# Editing a nanobody against the flavin reductase RutF

The target was the NADH-FMN oxidoreductase RutF, a flavin reductase of the DIM6/NTAB family from Actinomycetes.

Target sequence: MDEFEDPKTLRRVFGTFATGVTVVTVGGSAPHGMTANSFTSVSLDPPLVLVCVGRDASMHGHLTKTGAFGVSVLAADQEDVARHFASRWRPAGHAQFDAVDWVPGTRIDAPLIGGALARFECTLWRTYDGGDHTIFLGRLLATDGPAGRNALLFLNGTFHALEHSGLSA

Starting nanobody, numbered sequentially along the chain: QVQLVESGGGLVQPGGSLRLSCAASGFSLNDYGMYWVRQAPGKGPEWLSHMSSDGKTIKYTDSVKGRFTISRDNAKNTLYLQMNSLKPDDTAVYYCVAMEFYHEPFDYWGQGTQVTVSS

This is the structural model for those sequences.
């Protein structure tokens, strides 16, 4: 069987590329969050980032409707937050955020995850066809810079935190 | 299609042991990160243990560390949770979960198996 005829094989191979972990958020009357590892920086001028979102994901409709979103880069001790926003069991609307530490955006109507090591507030800039995903480019309106915390990583289907590299030694 | 079927739950006395099984079909255990999750009445889900898709990374939450052991048998395509020194607080429905990322995560859950720890 051709390995590209079975998407599970391809996803497993893609999963060998370690990434950071983010929560993408939208606001409004029915706020929504989704854990994502497709975040990347795109441009410094204009300041652009992107996320890739499946066309069948609930977040896809939310992003199209609001035209604005937050991205929170998770710290190593936030694996439970990552699992919460990855879960199909998460409640809809405002209740989704009841058990999560969050702050409102300063420029956009979106919750941002408290304790995250970095947070971005974006307006939707452009979209591009990504096959079974849409590539959503966001133009940055605000960012809350890193505080020197360790990042949460995703690799081979699980979450990781890096051990201290001996910075104090 | 992708299915996860848990078994091995039941009634056990405090201090006892159970082994839960999770039979996977429609995929290989090597394809996903695998998790055990429990939900007690009136509480949110508690993520107990997980194993990476290559089987090399295993983690436990503090409440079960030292008492529970996650393992798998690739030939049977089955995930296990060995539960020792059971306490009444371990009473819950236990779920096997397979998780993957392709830009965003999605998960597959079994139907769960009831564990009751009571004298």
């Amino acid at each position: 069987m051709d390995e590209f005829e079975d998407p599970k094989t391809l996803r497993r191979v893609f999963g060998t590329f370690a990434t950071g972990v983010t929560v993408v958020t939208v606001g409004g009357s029915a706020p929504h969050g989704m854990t994502a590892n497709s975040f990347t920086s795109v441009s410094l001028d204009p300041p652009l980032v992107l996320v890739c979102v499946g066309r069948d994901a609930s977040m896809h409709g939310h992003l199209t409707k609001t035209g604005a979103f937050g991205v929170s880069v998770l710290a190593a001790d936030q694996e439970d937050v990552a699992r919460h926003f990855a879960s199909r069991w998460r409640p809809a609307g405002h209740a989704q955020f009841d058990a999560v530490d969050w702050v409102p955006g300063t420029r956009i109507d979106a919750p941002l995850i408290g304790g995250a090591l970095a947070r971005f507030e974006c307006t939707l800039w452009r979209t591009y066809d990504g096959g079974d995903h849409t590539i959503f480019l966001g133009r940055l309106l605000a960012t809350d810079g890193p505080a020197g915390r360790n990042a949460l990583l995703f690799l081979n289907g699980t979450f990781h935190a890096l051990e201290h590299s001996g910075l104090s030694a | 299609q992708v299915q996860l079927v848990e078994s091995g739950g039941g009634l056990v006395q405090p201090g006892g042991s159970l082994r839960l099984s999770c039979a996977a079909s429609g995929f290989s255990l090597n394809d996903y990160g695998m998790y055990w999750v429990r939900q007690a009445p009136g509480k949110g889900p508690e993520w107990l243990s997980h194993m990476s898709s290559d089987g090399k990374t295993i983690k436990y939450t503090d409440s079960v560390k030292g008492r529970f052991t996650i393992s798998r048998d690739n030939a049977k395509n089955t995930l296990y949770l060995q539960m020792n020194s059971l306490k009444p607080d371990d009473t819950a429905v236990y779920y096997c979960v397979a998780m993957e990322f392709y830009h965003e995560p999605f998960d597959y859950w079994g139907q769960g198996t009831q564990v009751t720890v009571s004298s």

All structures and binding changes described here are computed predictions, not experimental observations.

## CDR1 and its neighbouring loops

Given aspartate in place of Asn30 and phenylalanine in place of Tyr35, both in CDR1, the first variant was expected to surpass the starting nanobody in binding. Residue 30 only grazed the target's Arg12 before and after, while removing the tyrosine hydroxyl cost a hydrogen bond to the backbone of the target's Gly157. A negative charge near arginine may have helped, but the contacts did not explain the gain. This variant became the current lead.

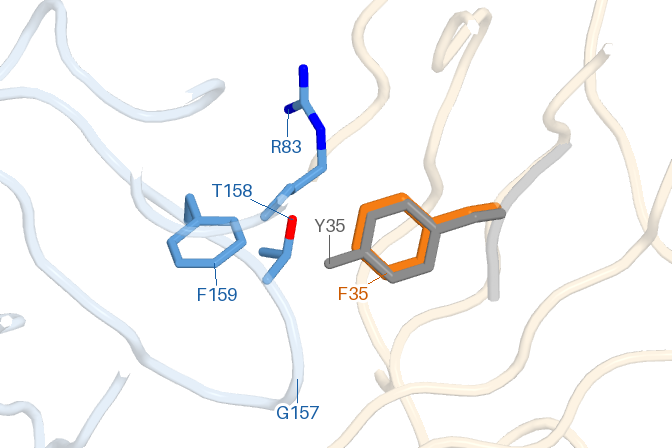
Phenylalanine in place of Tyr35 near the target's Arg83 and Gly157, with the old side chain gray, the new one orange and target residues blue. Dashes in these pictures mark polar contacts in a single prediction; the description keeps to bonds found in a majority of the models.

One would have expected the variant with glycine in place of Glu104 and glutamate in place of Phe106, both in CDR3, to bind far more weakly than the current lead. Glu104 had rested on the target's Met34 and hydrogen-bonded to its His133 and Gly54 backbone, while Phe106 had lain against its Arg11. The variant could not be placed reliably, so the cause remained uncertain, though glycine may have loosened the loop.

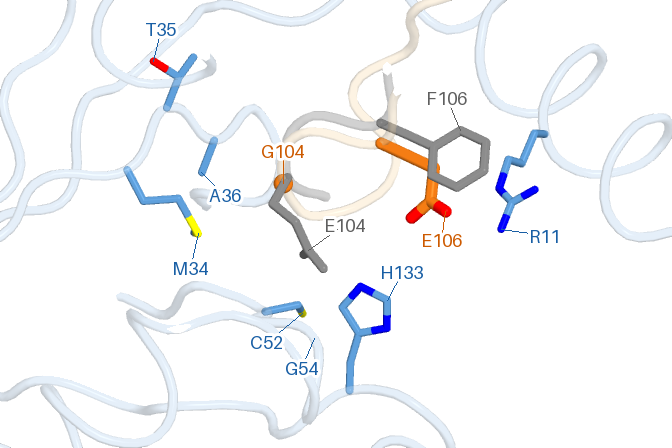
Glycine in place of Glu104 and glutamate in place of Phe106, with the target's Arg11, Met34, Gly54 and His133.

For glutamine in place of Asp54 and leucine in place of Lys59, in CDR2, the computed verdict was strongly destabilizing for binding. Asp54 had only brushed the target's Asn156, but Lys59 had formed a salt bridge with its Glu79. No trustworthy complex emerged; leucine's inability to pair with that acid was one plausible reason.

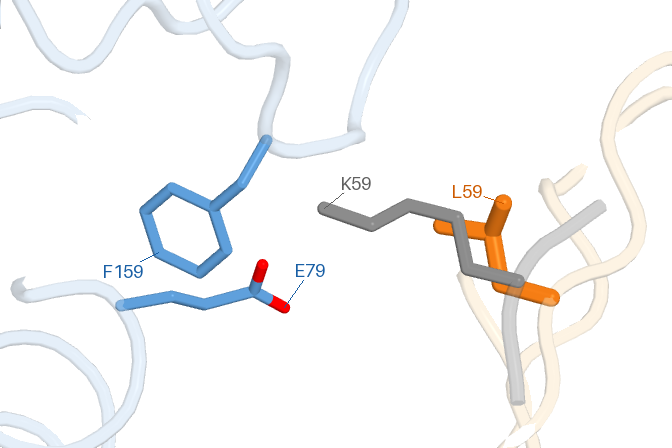
Leucine in place of Lys59, with the target's Glu79 and Phe159.

With serine in place of Asp31, alanine in place of Gly33 and phenylalanine in place of His103, the next variant was expected to fall far short of the current lead. The two CDR1 residues had made only glancing contact. His103, in CDR3, had nestled against the target's Ser38, Cys52 and His133, its backbone hydrogen-bonded to the target's Asn37. That made it the likeliest source of trouble, although the variant's binding mode was unresolved.

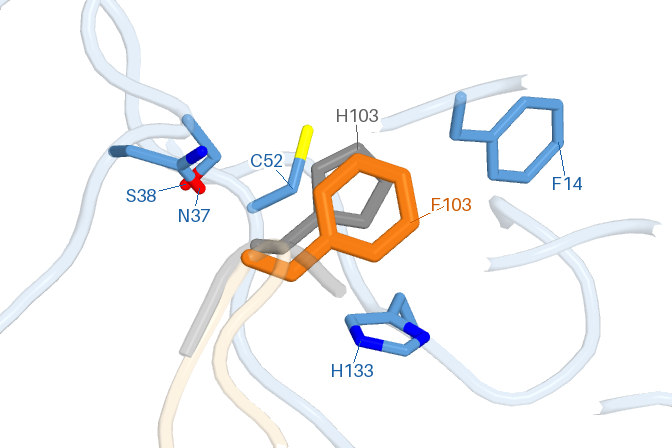
Phenylalanine in place of His103, with the target's Asn37, Ser38, Cys52 and His133.

Proline in place of Tyr32, together with glutamine in place of Ser52, was predicted to make binding much weaker. Tyr32 had skimmed the target's Lys8 and Arg11, and Ser52 had sat against its Thr158. The model found no convincing arrangement. Proline might have distorted CDR1, or glutamine might have crowded CDR2.

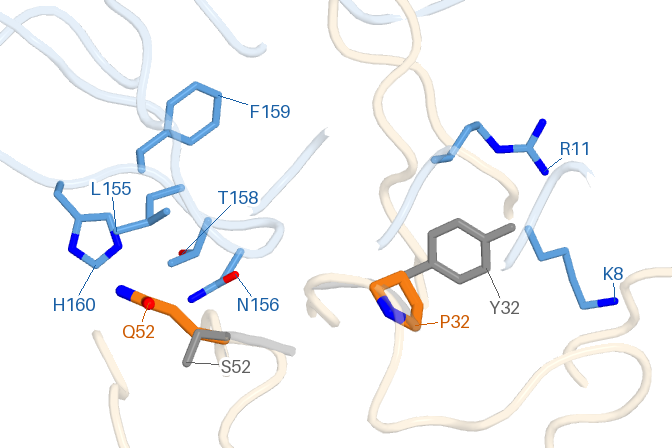
Proline in place of Tyr32 and glutamine in place of Ser52, overlaid on the earlier design's pose near the target's Lys8, Arg11 and Thr158.

## The CDR3 contact surface

The computed verdict on tyrosine in place of Phe27, valine in place of Met99 and tryptophan in place of Phe101 was a severe loss of binding. Phe27, in CDR1, had leaned on the target's Lys8, and Met99 on its Phe159. Phe101 had fitted among the target's Thr35, Asn37, Phe154 and Phe159. A larger ring may not have suited that partly aromatic pocket, but with three edits and no dependable structure, this was only an inference.

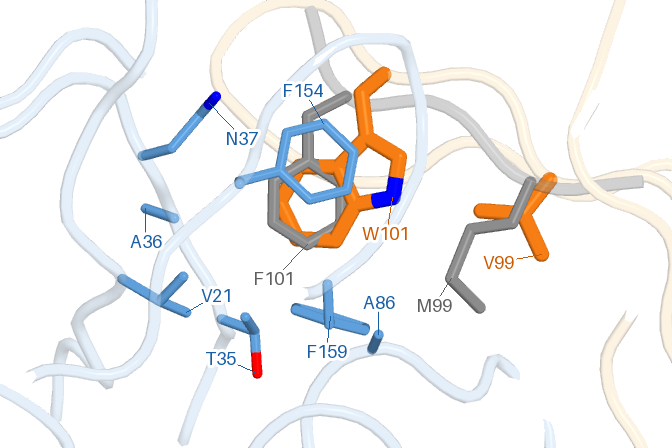
Tryptophan in place of Phe101 and valine in place of Met99, with the target's Thr35, Asn37, Phe154 and Phe159.

Given phenylalanine in place of Glu100, serine in place of Phe101 and leucine in place of Asp107, the variant was expected to trail the current lead by a wide margin. Glu100 had lain against the target's Arg11, and Asp107 had just reached its Ala86, Ser87 and Arg88. The docking was again uncertain. Serine would presumably have left much of the Phe101 pocket empty.

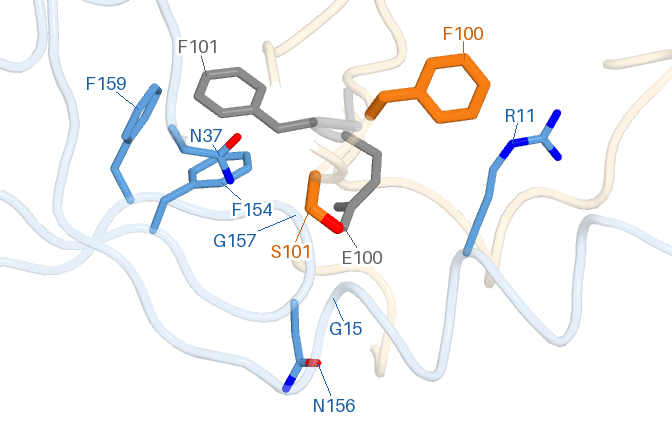
Serine in place of Phe101 and phenylalanine in place of Glu100, with the target's Arg11, Phe154 and Phe159.

One would have expected phenylalanine in place of Tyr102, with alanine in place of Pro105, to give tighter binding than the current lead. Phe102 kept the tyrosine's contacts with the target's Arg11, Phe14 and His133, suggesting that the hydroxyl was dispensable. Ala105 still touched the target's Thr35 and Ala86 and added a main-chain hydrogen bond with that threonine. Unlike proline, alanine has a backbone NH to donate, which may explain the gain. Both edits were carried forward.

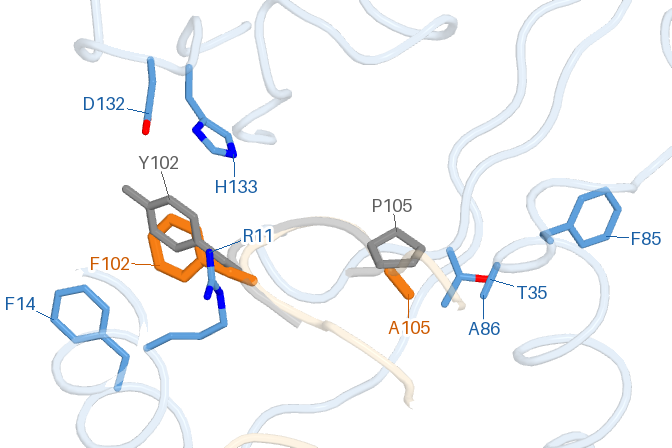
Phenylalanine in place of Tyr102 and alanine in place of Pro105, with the target's Arg11, Phe14, Thr35, Ala86 and His133.

Tyrosine in place of His50, in CDR2, and leucine in place of Asp107 were together computed to stabilize binding. Residue 50 stayed against the target's Thr158 but moved its hydrogen bond from there to the target's Gly157 backbone. Asp107 had touched the target's Ser87 and bonded to its Arg88 backbone; leucine spread across its Arg83, Ala86 and Ser87 and made a main-chain bond with Ala86. The nanobody's Asp30 also gained a salt bridge with the target's Lys8, while Asp31 lost one with Arg12. This became the current lead, suggesting that leucine had not caused the earlier three-edit loss.

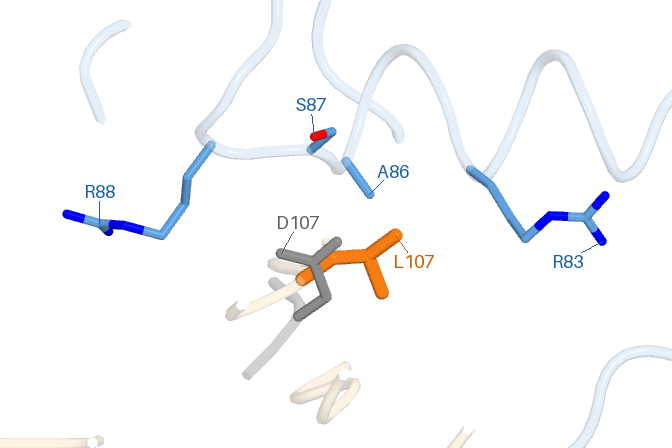
Leucine in place of Asp107, with the target's Arg83, Ala86, Ser87 and Arg88.

Carrying tryptophan in place of Phe101 and phenylalanine in place of His103, the next variant was expected to bind far less well than the current lead. Trp101 reached the target's Val21 and hydrogen-bonded to its Asn37, but lost touch with its Ala36. Phe103 kept the histidine's packing partners, with altered backbone bonding. These contacts did not account for so large a drop, though each edit had already appeared in another poor variant.

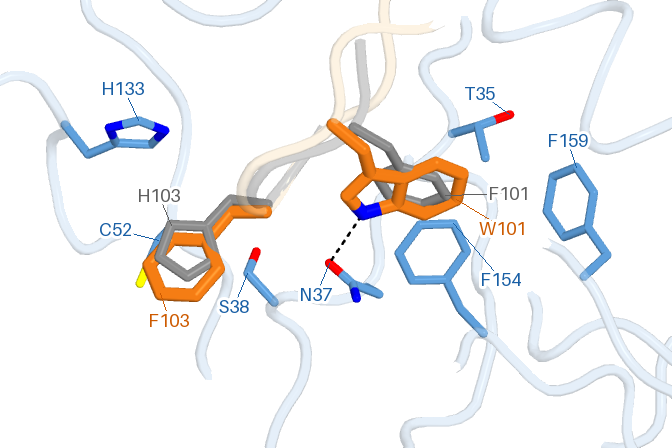
Tryptophan in place of Phe101 and phenylalanine in place of His103, with the target's Asn37, Ser38, His133, Phe154 and Phe159.

One would have expected the variant with serine in place of Tyr32 and alanine in place of Glu104 to bind about as tightly as the current lead, which was retained. Residue 32 lost its faint contact with the target's Arg11. Ala104 still touched the target's Met34 but gave up the hydrogen bonds to its Gly54 and His133. Those bonds apparently added little, so the earlier loss with glycine here more likely reflected flexibility or the accompanying Glu106.

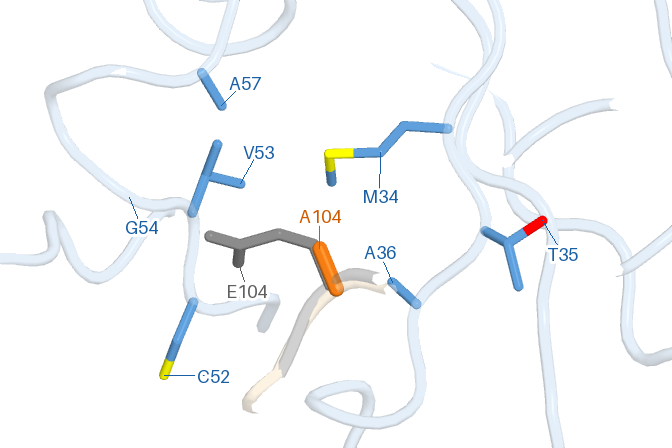
Alanine in place of Glu104, with the target's Met34, Cys52 and Gly54.

## Around the central pocket

For alanine in place of Tyr32, tyrosine in place of Phe35 and histidine in place of Leu107, the predicted effect on binding was sharply destabilizing. Ala32 made no lasting contact, like the tolerated serine, and residue 35 met the target's Arg83 with either ring. His107 kept the target's Ala86 as a neighbour but lost its backbone bond there and the packing against its Arg83 and Ser87. The nanobody's Asp30 also lost its salt bridge. A poorer fit at 107 was plausible, although the restored hydroxyl at 35 could have contributed.

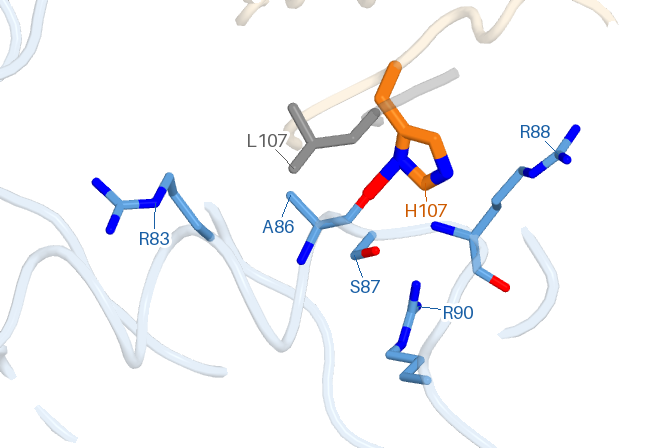
Histidine in place of Leu107, with the target's Arg83, Ala86 and Ser87.

Given isoleucine in place of Leu29, leucine in place of Met99 and arginine in place of Phe106, the variant was expected to outdo the current lead in binding. Residue 29 had no steady contact in either form. Leu99 stayed against the target's Phe154 but let go of its Phe159. Phe106 had rested on the target's Ala57, whereas Arg106 formed a salt bridge with its Asp56. That pairing was the most obvious explanation, though it was not isolated, and the nanobody's Glu104 now lay near the same acid. All three edits joined the current lead.

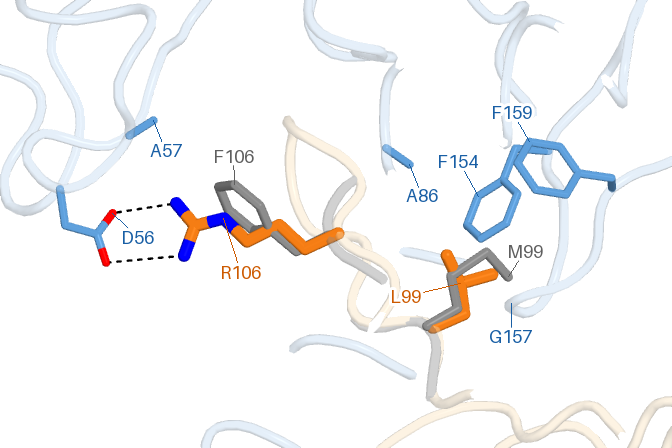
Leucine in place of Met99 and arginine in place of Phe106, with the target's Asp56, Ala57, Phe154 and Phe159.

One would have expected tyrosine in place of Phe101, with lysine in place of Arg106, to weaken binding greatly. Tyr101 held on to the target's Phe154 but lost its Ala36, Asn37 and Phe159, perhaps because the pocket could not accommodate a hydroxyl. Lys106 kept the positive charge yet scarcely reached the target's Asp56, and the salt bridge disappeared. Either seemingly conservative edit could have been costly.

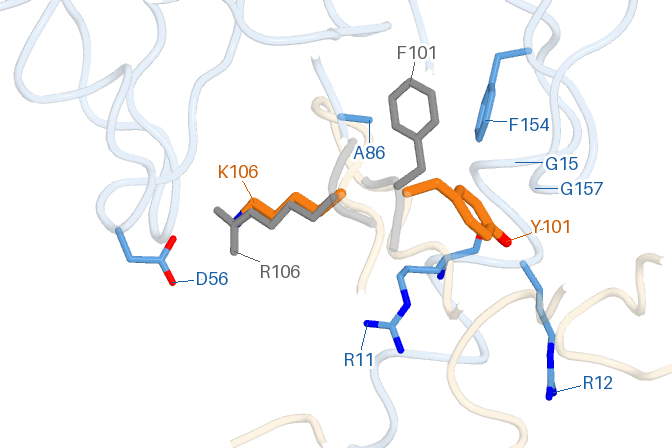
Tyrosine in place of Phe101 and lysine in place of Arg106, with the target's Asp56, Ala86 and Phe154.

Glutamate in place of Asp30 and glycine in place of Ser52 were jointly computed to destabilize binding. Glu30 retained a backbone hydrogen bond to the target's Arg12 but lost the packing and salt bridge with its Lys8, suggesting that the acid's length mattered. Residue 52 remained marginal near the target's Thr158. The nanobody's Ser53 lost its bonds to Arg12, and a new salt bridge from Asp31 to that arginine evidently did not compensate.

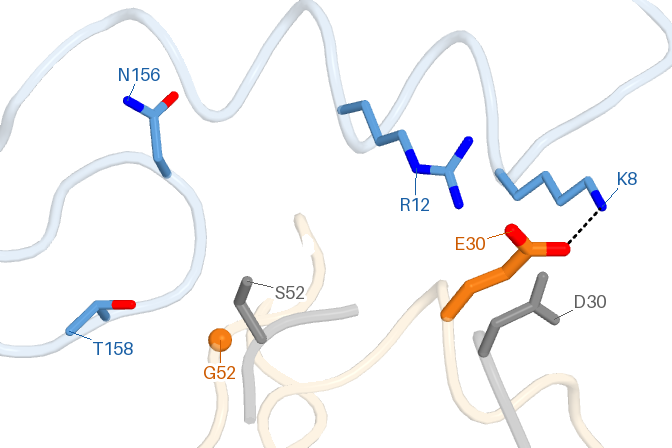
Glutamate in place of Asp30 and glycine in place of Ser52, with the target's Lys8, Arg12 and Thr158.

With glycine in place of Ser53 and aspartate in place of Leu107, the variant was expected to fall far below the current lead in binding. Ser53 had hydrogen-bonded to the target's Arg12 through both backbone and side chain; glycine made no persistent contact. Asp107 kept a main-chain bond with the target's Ala86 and bonded to its Arg88 backbone, but no longer covered its Arg83 and Ala86. Both the lost polar anchor and the lost hydrophobic packing may have mattered.

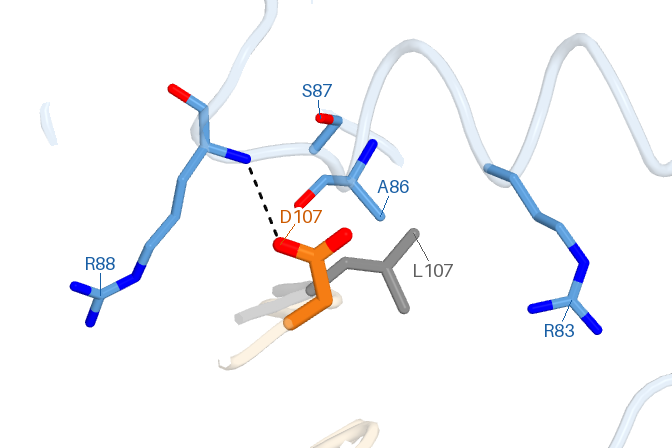
Aspartate in place of Leu107, with the target's Arg83, Ala86, Ser87 and Arg88.

## What the target wants from a binder

The best design carried Ile29, Asp30, Phe35, Tyr50, Leu99, Phe102, Ala105, Arg106 and Leu107. It was predicted to bind far better than the starting nanobody, with a confidently modelled interface.

Final sequence: QVQLVESGGGLVQPGGSLRLSCAASGFSIDDYGMFWVRQAPGKGPEWLSYMSSDGKTIKYTDSVKGRFTISRDNAKNTLYLQMNSLKPDDTAVYYCVALEFFHEARLYWGQGTQVTVSS

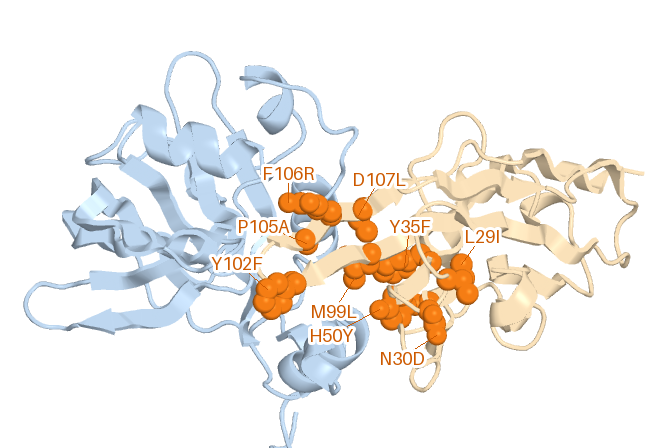
The final complex, with the target pale blue, the nanobody pale orange and side chains that differ from the start as orange spheres.

The predictions favored an interface carried by CDR3. It had phenylalanine at 101 against the target's Phe154 and Phe159, an aromatic ring at 102 beside its Phe14, and histidine at 103 by its Ser38, Cys52 and His133. They also favored alanine at 105 for backbone bonding with the target's Thr35, arginine at 106 for its Asp56, and leucine at 107 over its Arg83 and Ala86. Outside CDR3, the preferred design offered Asp30 and Ser53 to the target's Lys8 and Arg12, Tyr50 to its Gly157, and Lys59 to its Phe159 backbone. Serine at 32 and alanine at 104 were tolerated together.

The predictions argued against replacing the nanobody's Phe101 with tryptophan, tyrosine or serine, its His103 with phenylalanine, or its Leu107 with histidine or aspartate. Because every variant combined edits, these preferences remained inferences about individual positions.